# Side-chain changes in a nanobody against a Flavobacterium prophage protein

The target was a prophage protein from Flavobacterium.

Target sequence: MSTSKINKFLCSFFGHKMITTRNVTNHFKEYQCSCCGLELTNDLKGHKTFLTPELKEINEILISLHHKRHFSV

Starting nanobody, numbered sequentially along the chain: QVQLVETGGGLVQPGGSLKLSCAASGSISRFLEIGWYRQAPGKQRELVATMIRSYFTYSEDSVKGRFTISRDNAKNTVYLQMNSLKPEDTAVYYCNAWRRGSNGEDYWGQGTQVTVSS

Predicted structure:
């Protein structure tokens, strides 16, 4: 079942079941609700916030830096 | 082509401070990421602190709270303020910048030596 109004309602009533979908750093992760598909990440203060396209790009850059992609120059 | 030149390294006692500068020969506003890396003898080069999209700053846990990255777009310069220095911070510090692309256009400076020793 794709995301529906019922699943979004149940999450808003009972809370989201967030699972980690990607580790970016020790302090920045990506999450998705297993019920409604809501995507979150961490902000600079460590709180969960929406995984916007801008933050997704930032997280991808952080992963790339930790995998030392720049050393192949 | 953009050239990066690091300055500000030197010998300092534990607990001391240094401010590194990375001067770019061209505009730094076009880079997606610009930041500082370090390499100690016998170790791999590691990320220290970086600035992404001109505003998002990130520092590794080992330096968080002690090192601050900043920029001056008018001078095309990025800074690393290093406080409460420890012998473990001894390394060659490199400035790195890169732009969008599948592999990106990647620019490295020559490095500046920081030595923390009593």
């Amino acid at each position: 079942m794709s995301t529906s109004k019922i699943n979004k309602f149940l999450c808003s009533f009972f809370g989201h079941k967030m699972i980690t979908t990607r580790n970016v750093t020790n302090h920045f992760k990506e999450y998705q609700c297993s019920c409604c598909g809501l995507e979150l990440t961490n902000d600079l203060k460590g709180h969960k916030t929406f995984l916007t396209p801008e933050l997704k790009e930032i997280n991808e850059i952080l992963i790339s830096l930790h995998h030392k992609r720049h050393f192949s120059v | 082509q953009v050239q990066l030149v690091e300055t500000g390294g030197g010998l300092v006692q534990p607990g001391g401070s240094l401010k590194l500068s990375c001067a770019a020969s061209g505009s730094i506003s076009r880079f997606l990421e610009i930041g500082w890396y370090r390499q100690a003898p016998g170790k791999q080069r590691e990320l220290v602190a970086t600035m992404i999209r001109s505003y998002f700053t990130y520092s590794e846990d080992s330096v968080k709270g002690r090192f601050t990255i900043s920029r001056d777009n008018a001078k095309n310069t990025v800074y690393l303020q290093m406080n409460s220095l420890k012998p473990e911070d001894t390394a060659v510090y490199y400035c790195n910048a890169w732009r969008r692309g599948s592999n990106g256009e990647d620019y490295w400076g020559q490095g500046t030596q920081v030595t923390v020793s009593s």

Every structure and binding outcome here was computed from models, and none was measured.

## Tyr55 to Trp and Asp106 to Glu

With Tyr55 to Trp in CDR2 and Asp106 to Glu in CDR3, the complex was predicted to be tighter than the starting one. Trp55 kept the tyrosine's hydrogen bond and packing with target Glu54, and its larger ring also reached Leu44, Leu55 and Ile58. Glu106 gave up the aspartate's hydrogen bond and packing with target His70. The added hydrophobic contact may have outweighed that loss, and both changes entered the parent sequence, the best design so far.

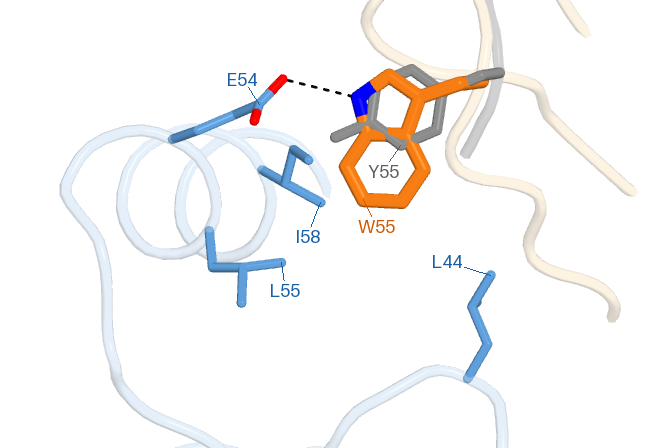
Tyr55 to Trp, with the old side chain gray, the new one orange, and target Leu44, Glu54, Leu55 and Ile58 blue. Here and below, any dashes link polar atoms that lie close in one sampled model; the text goes by what most predictions agree on, which may be fewer bonds.

## Phe56 to Tyr

Next came Phe56 to Tyr in CDR2, which sharply lowered predicted affinity. The phenylalanine had sat among target Phe28, Leu44, Ile58 and Leu62, whereas the variant could not be placed reliably. Burying a hydroxyl in such greasy surroundings was probably costly.

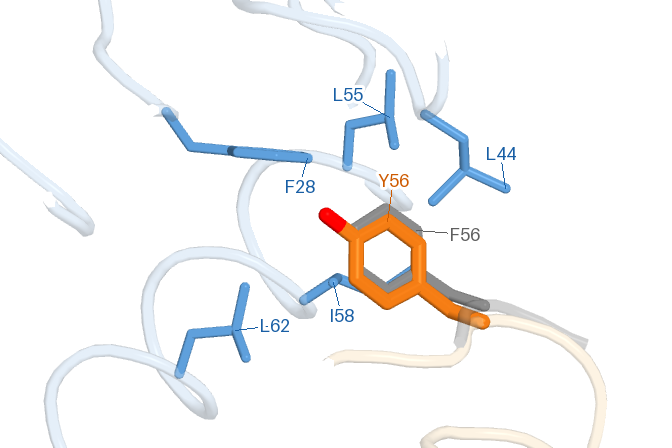
Phe56 to Tyr beside target Phe28, Leu44, Leu55, Ile58 and Leu62.

## Glu33 to Ile

For Glu33 to Ile in CDR1, binding was expected to be stronger than the parent's. Both side chains lay against target Ile61 and Leu65, so the gain plausibly came from taking a charge off a hydrophobic surface. Elsewhere, binder Asp61 gained a hydrogen bond to target Asn26, and binder Arg45 left target Phe71. This became the parent sequence.

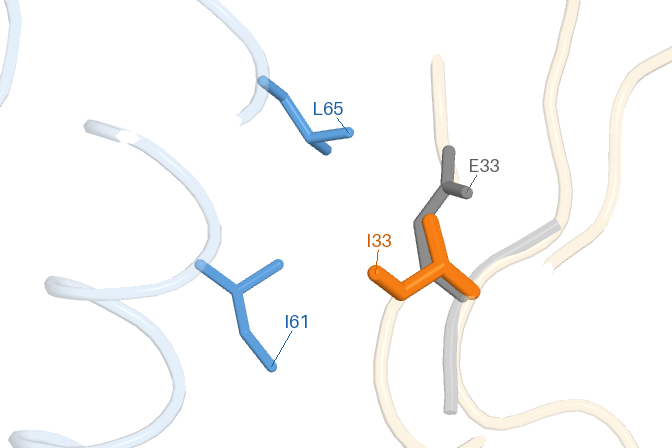
Glu33 to Ile beside target Ile61 and Leu65.

## Thr50 to Arg and Ile52 to Pro

In the model, Thr50 to Arg with Ile52 to Pro, both in CDR2, greatly decreased binding. Thr50 had only grazed target Leu65, but Ile52 had covered Ile58, Ile61 and Leu62 on the target helix. No convincing complex emerged, perhaps because of the bulky new charge, the lost packing or proline's effect on the backbone.

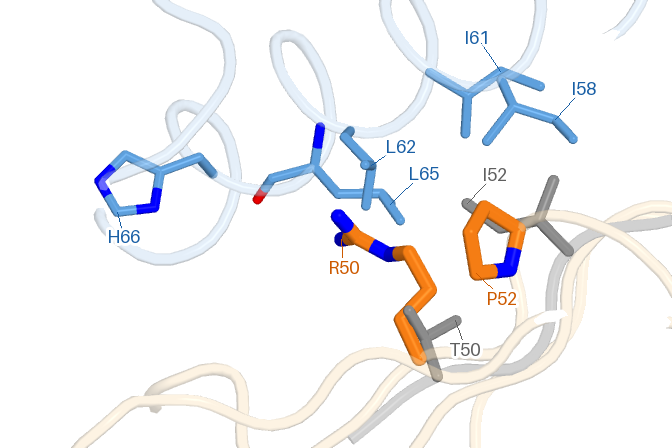
Thr50 to Arg and Ile52 to Pro, laid onto the parent's pose, near target Ile58, Ile61, Leu62, Leu65 and His66.

## Phe56 to Trp

As for Phe56 to Trp, the design was predicted to bind far more loosely. Phe56 had fitted among target Phe28, Leu44, Leu55, Ile58 and Leu62, and the indole left the binding mode uncertain. The pocket was probably too small for it.

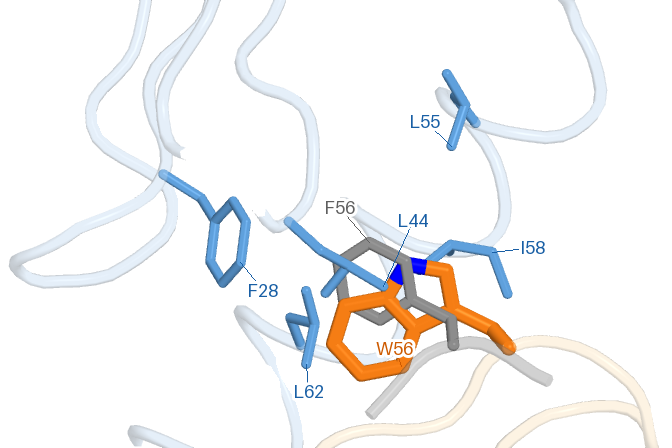
Phe56 to Trp beside target Phe28, Leu44, Leu55, Ile58 and Leu62.

## Arg53 to Lys, Trp55 to Val and Trp98 to Phe

The complex carrying Arg53 to Lys, Trp55 to Val and Trp98 to Phe was computed to be much weaker than the parent's. Arg53 in CDR2 had formed salt bridges with target Glu54 and Glu57, Trp55 had hydrogen-bonded to that same Glu54, and Trp98 in CDR3 had leaned on target Lys68. All the replacements were smaller, but without a trustworthy structure none could be singled out.

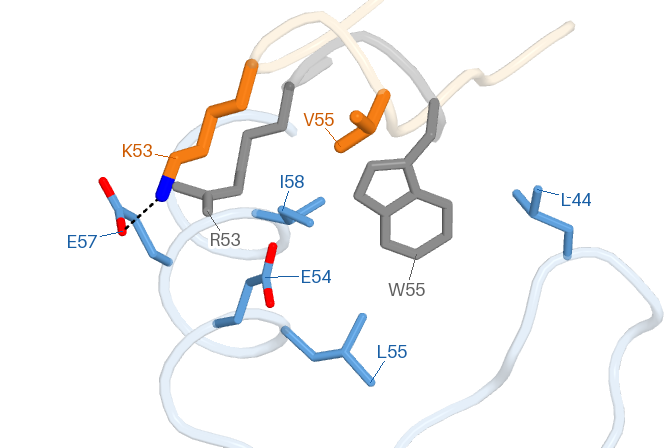
Arg53 to Lys and Trp55 to Val beside target Leu44, Glu54, Leu55, Glu57 and Ile58.

## Arg53 to Ser

Taken alone, Arg53 to Ser lowered predicted affinity steeply. The design had no dependable placement, and serine, short and neutral, presumably could not replace arginine's salt bridges to target Glu54 and Glu57 or its packing against Ile58.

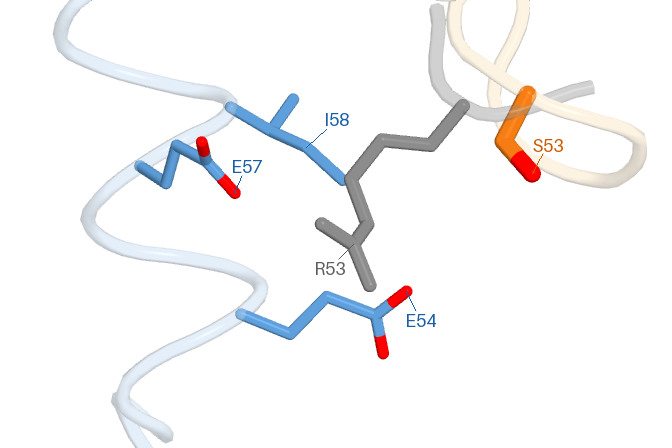
Arg53 to Ser, laid onto the parent's pose, near target Glu54, Glu57 and Ile58.

## Ile33 to Tyr, Thr50 to Pro and Thr57 to Ile

For Ile33 to Tyr, Thr50 to Pro and Thr57 to Ile together, expected binding was stronger, and the design became the parent sequence. Tyr33 held target Leu65 but released Ile61. In CDR2, Pro50 and Ile57 only brushed target Leu65 and Leu44 respectively, as the threonines had.

In the framework, Tyr37 gained a hydrogen bond to the backbone of target Leu65, and Leu47 met target His66. Binder Tyr58 left target Thr25 and took over target Leu44 from binder Trp55, while binder Asp61 lost its bond to target Asn26. The changes may have jointly reseated the nanobody.

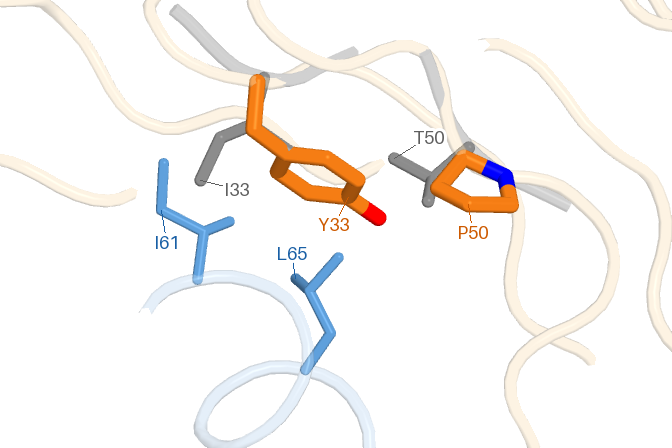
Ile33 to Tyr and Thr50 to Pro beside target Ile61 and Leu65.

## Trp55 to Tyr, Phe56 to Pro and Trp98 to His

According to the model, Trp55 to Tyr, Phe56 to Pro and Trp98 to His decreased binding severely, leaving no credible arrangement. Proline removed the ring from the pocket by target Phe28, while smaller rings replaced Trp55 at target Glu54 and Trp98, by then resting on target Ile61 and Ser64. Any of these could have contributed.

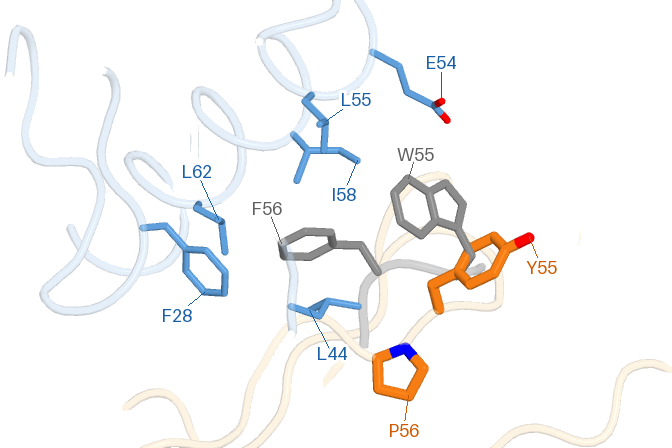
Trp55 to Tyr and Phe56 to Pro, laid onto the parent's pose, near target Phe28, Leu44, Glu54 and Ile58.

## Leu32 to Ile, Phe56 to Tyr and Tyr58 to Arg

With Leu32 to Ile, Phe56 to Tyr and Tyr58 to Arg, the prediction was much looser binding, with no settled geometry. Leu32 in CDR1 had touched target Ile61, and Tyr58 in CDR2 had covered target Phe28, Leu44 and Leu62, an unpromising surface for a charge. Tyr56 had been very damaging alone, so the other changes could not be judged.

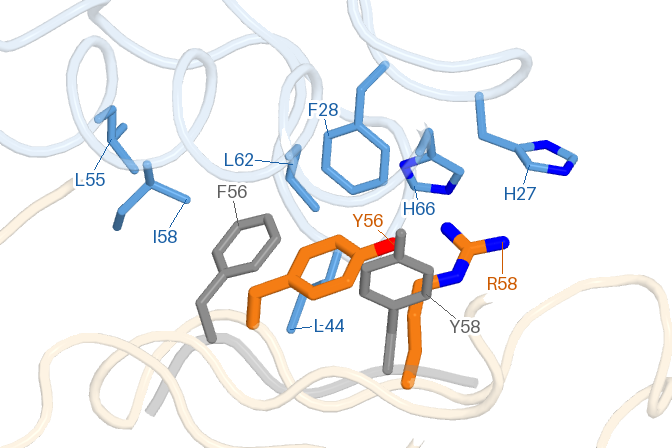
Phe56 to Tyr and Tyr58 to Arg beside target His27, Phe28, Leu44, Leu62 and His66.

## Pro50 to Asn

The Pro50 to Asn complex was predicted to be far less tight than the parent's. Either residue merely skimmed target Leu65, so direct contact did not explain it. However, binder Phe56, Tyr58 and Asp61 lost their packing against target Leu55, Leu44 and His27 respectively, suggesting that position 50 influenced how its neighbours were presented.

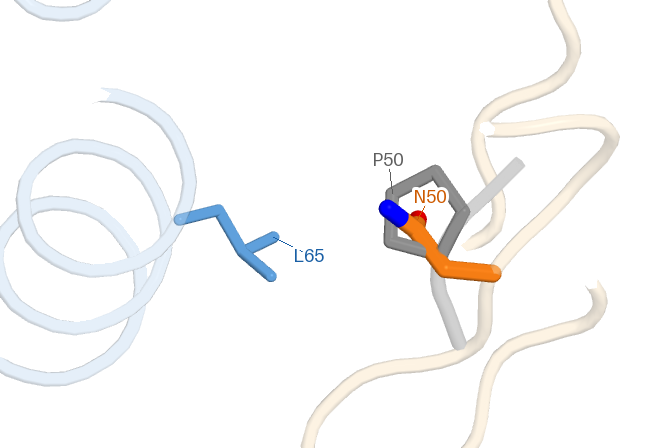
Pro50 to Asn beside target Leu65.

## Tyr33 to Phe

Then came Tyr33 to Phe, which neither raised nor lowered predicted affinity appreciably. Both rings rested on target Leu65, so the hydroxyl seemed dispensable. The parent sequence kept Tyr33.

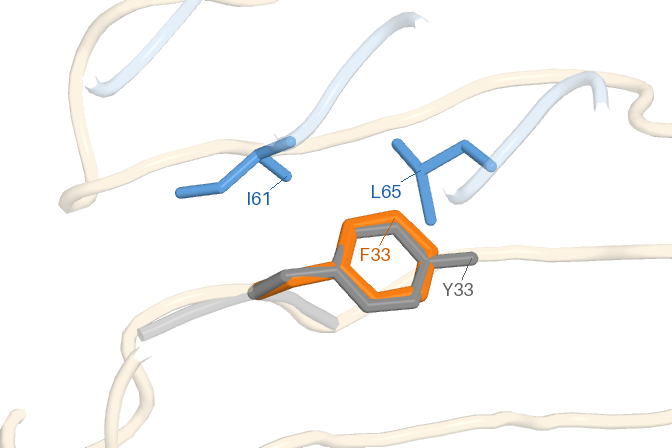
Tyr33 to Phe beside target Ile61 and Leu65.

## Tyr33 to Glu and Trp55 to Tyr

For Tyr33 to Glu with Trp55 to Tyr, both reversions, binding was expected to be weaker. Glu33 lost target Leu65 and scarcely reached Ile61. Tyr55 still hydrogen-bonded to target Glu54 but packed only against Ile58. Binder Leu32, Arg53 and Phe56 also shed packing, which new contacts from binder Tyr37 and Asn96 to target Lys68 apparently did not repay.

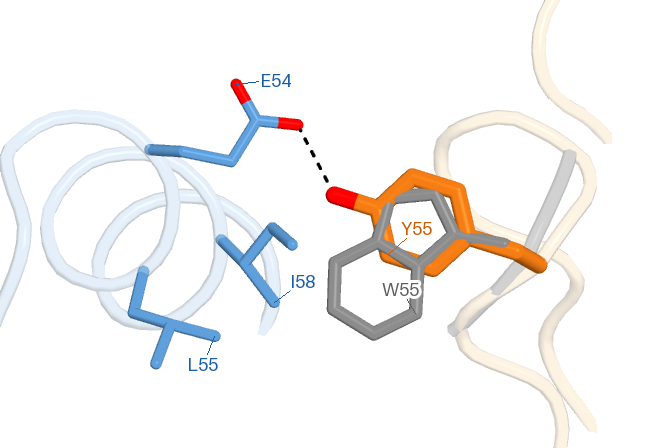
Trp55 to Tyr beside target Glu54, Leu55 and Ile58.

## Ile57 to Leu, Asn96 to Trp and Trp98 to Tyr

Together, Ile57 to Leu, Asn96 to Trp and Trp98 to Tyr greatly decreased modelled binding. Ile57 had hardly met target Leu44, Asn96 in CDR3 had no lasting partner, and Trp98 had lain on target Ile61 and Ser64. Rearranged bulk may have disturbed CDR3, but the structure was too uncertain to tell.

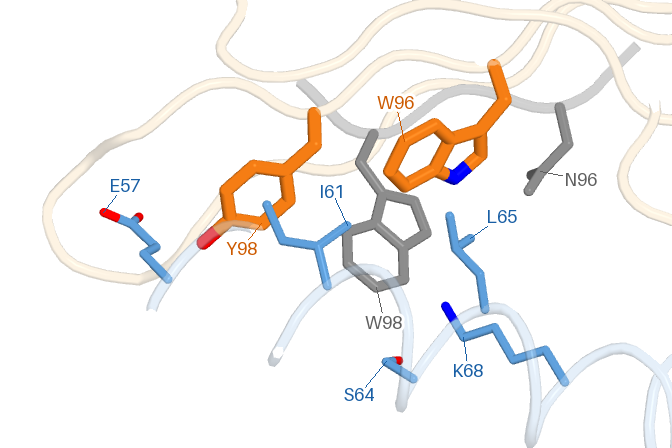
Asn96 to Trp and Trp98 to Tyr beside target Glu57, Ile61, Ser64, Leu65 and Lys68.

## Arg53 to Tyr

As for Arg53 to Tyr, the design was predicted to bind much like the parent, which was retained. Tyrosine packed against target Glu54 and Ile58 and hydrogen-bonded to Glu57, apparently offsetting the loss of the salt bridges and of binder Trp55's hydrogen bond. Set beside serine, this suggested that reach and polar contact mattered more than charge.

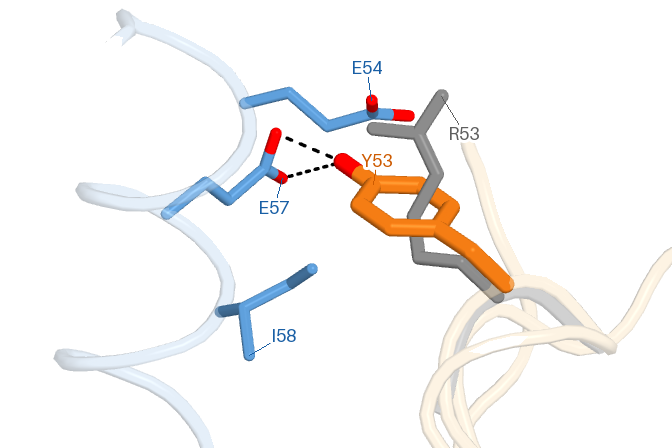
Arg53 to Tyr beside target Glu54, Glu57 and Ile58.

## Leu32 to Trp and Ile52 to Thr

The complex with Leu32 to Trp and Ile52 to Thr was computed to be far weaker, and its orientation was unresolved. Leu32 had met target Ile61, while Ile52 had spanned target Ile58, Ile61, Leu62 and Leu65. Tryptophan may have crowded the helix, or threonine may have been too small and polar for it.

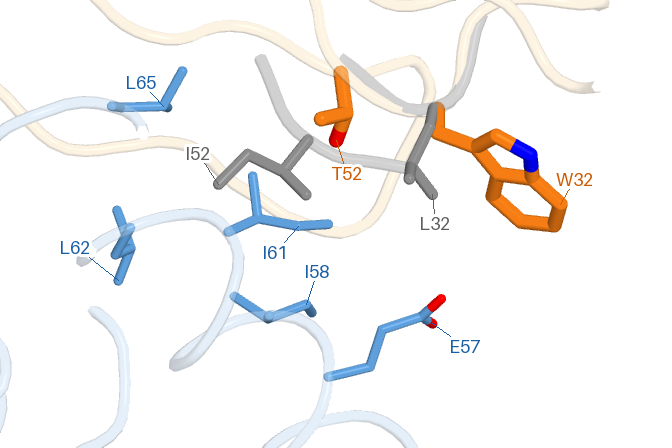
Leu32 to Trp and Ile52 to Thr, laid onto the parent's pose, near target Ile58, Ile61, Leu62 and Leu65.

## Trp55 to Phe

On its own, Trp55 to Phe lowered predicted affinity. Phenylalanine still lay against target Glu54 and Ile58, but lost Leu55 and the hydrogen bond to Glu54. The indole's breadth and its NH donor probably both counted.

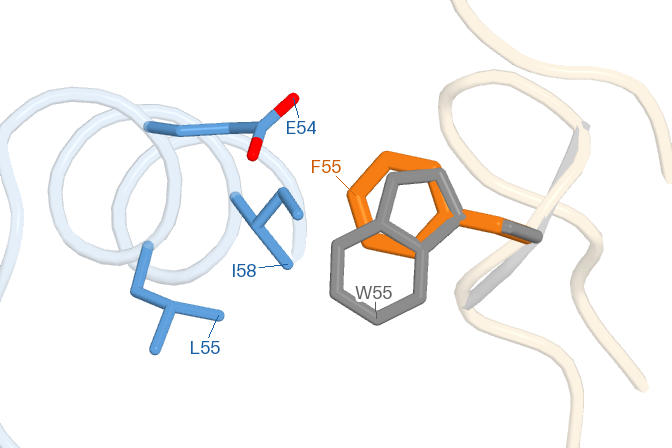
Trp55 to Phe beside target Glu54, Leu55 and Ile58.

## Tyr33 to Leu and Asn96 to Gly

For Tyr33 to Leu with Asn96 to Gly, expected binding was weaker than the parent's. Leu33 kept target Leu65, and position 96 still lacked a stable partner, so the effect looked indirect. Binder Tyr37 lost its hydrogen bond to the target backbone, and binder Leu47 and Trp98 left target His66 and Ile61 respectively, although binder Arg100 gained a salt bridge to target Glu57.

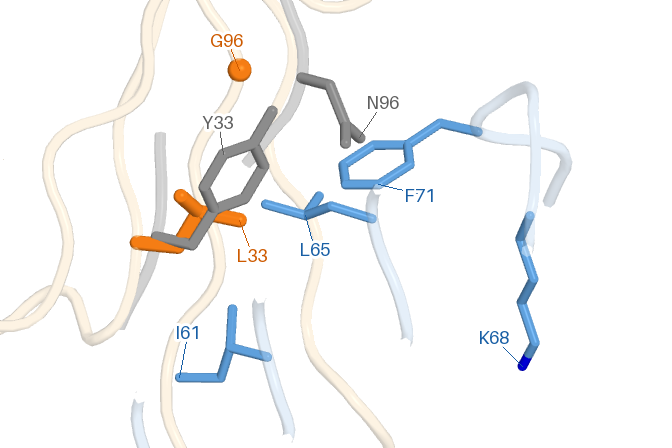
Tyr33 to Leu and Asn96 to Gly beside target Ile61, Leu65, Lys68 and Phe71.

## Phe56 to Ser and Trp98 to Val

In the model, Phe56 to Ser with Trp98 to Val decreased binding drastically. The nanobody sat differently, and neither new residue held on to the target. Removing the rings from the target's Phe28 pocket and from its Ile61 and Ser64 likely left too little to anchor the original arrangement.

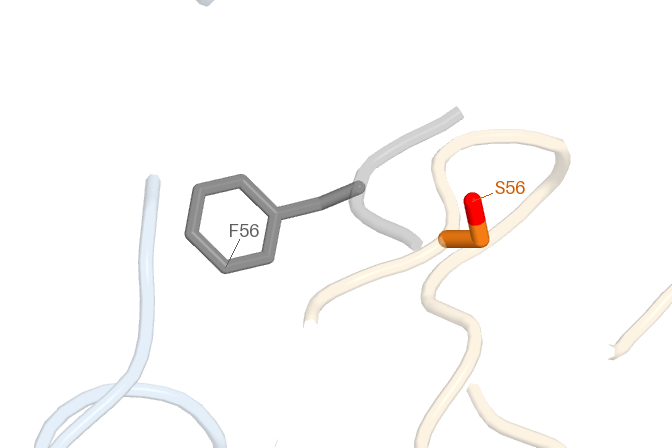
Phe56 to Ser, with the old binder laid onto the new pose.

## The changes carried forward

The best design was the one made by Ile33 to Tyr, Thr50 to Pro and Thr57 to Ile, which also inherited Trp55 and Glu106. It was predicted to bind far better than the starting nanobody, with moderate confidence in its interface.

Final sequence: QVQLVETGGGLVQPGGSLKLSCAASGSISRFLYIGWYRQAPGKQRELVAPMIRSWFIYSEDSVKGRFTISRDNAKNTVYLQMNSLKPEDTAVYYCNAWRRGSNGEEYWGQGTQVTVSS

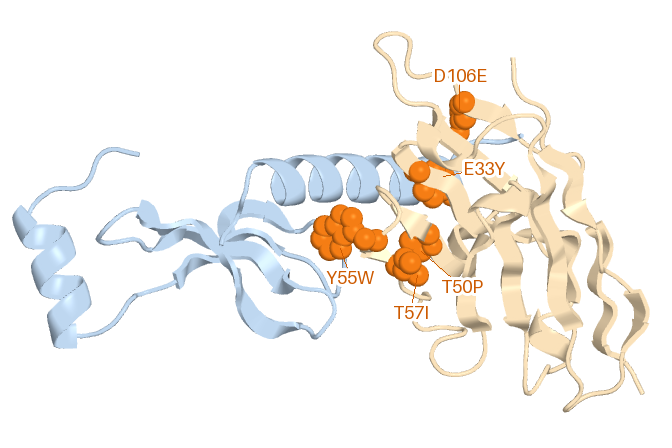
The whole final complex, with the target pale blue, the binder pale orange and side chains differing from the start as orange spheres.

## What the predictions favored

The predictions favored a hydrophobic CDR2 against target Ile58, Ile61, Leu62 and Leu65 on the helix and Phe28 and Leu44 in the loops. Binder Ile52, Phe56 and Tyr58 formed that core, flanked by Leu32 and Trp98. Of these only Phe56 was changed alone, and it tolerated neither a hydroxyl nor a larger ring. Framework Tyr37, Leu47, Glu60 and Asp61 added contacts around target Leu65, His66 and His27, but were never varied.

Near target Glu54 and Glu57, the models preferred large hydrogen-bond donors on the binder: Trp at 55, and Arg or Tyr at 53. Binder position 33 suited an uncharged side chain, with Tyr and Phe about equal, and Pro50 belonged to the best combination despite little direct contact. The predictions argued against Glu at 33, Asn at 50, a short side chain at 53, a smaller ring at 55, and any of the replacements tried for Phe56.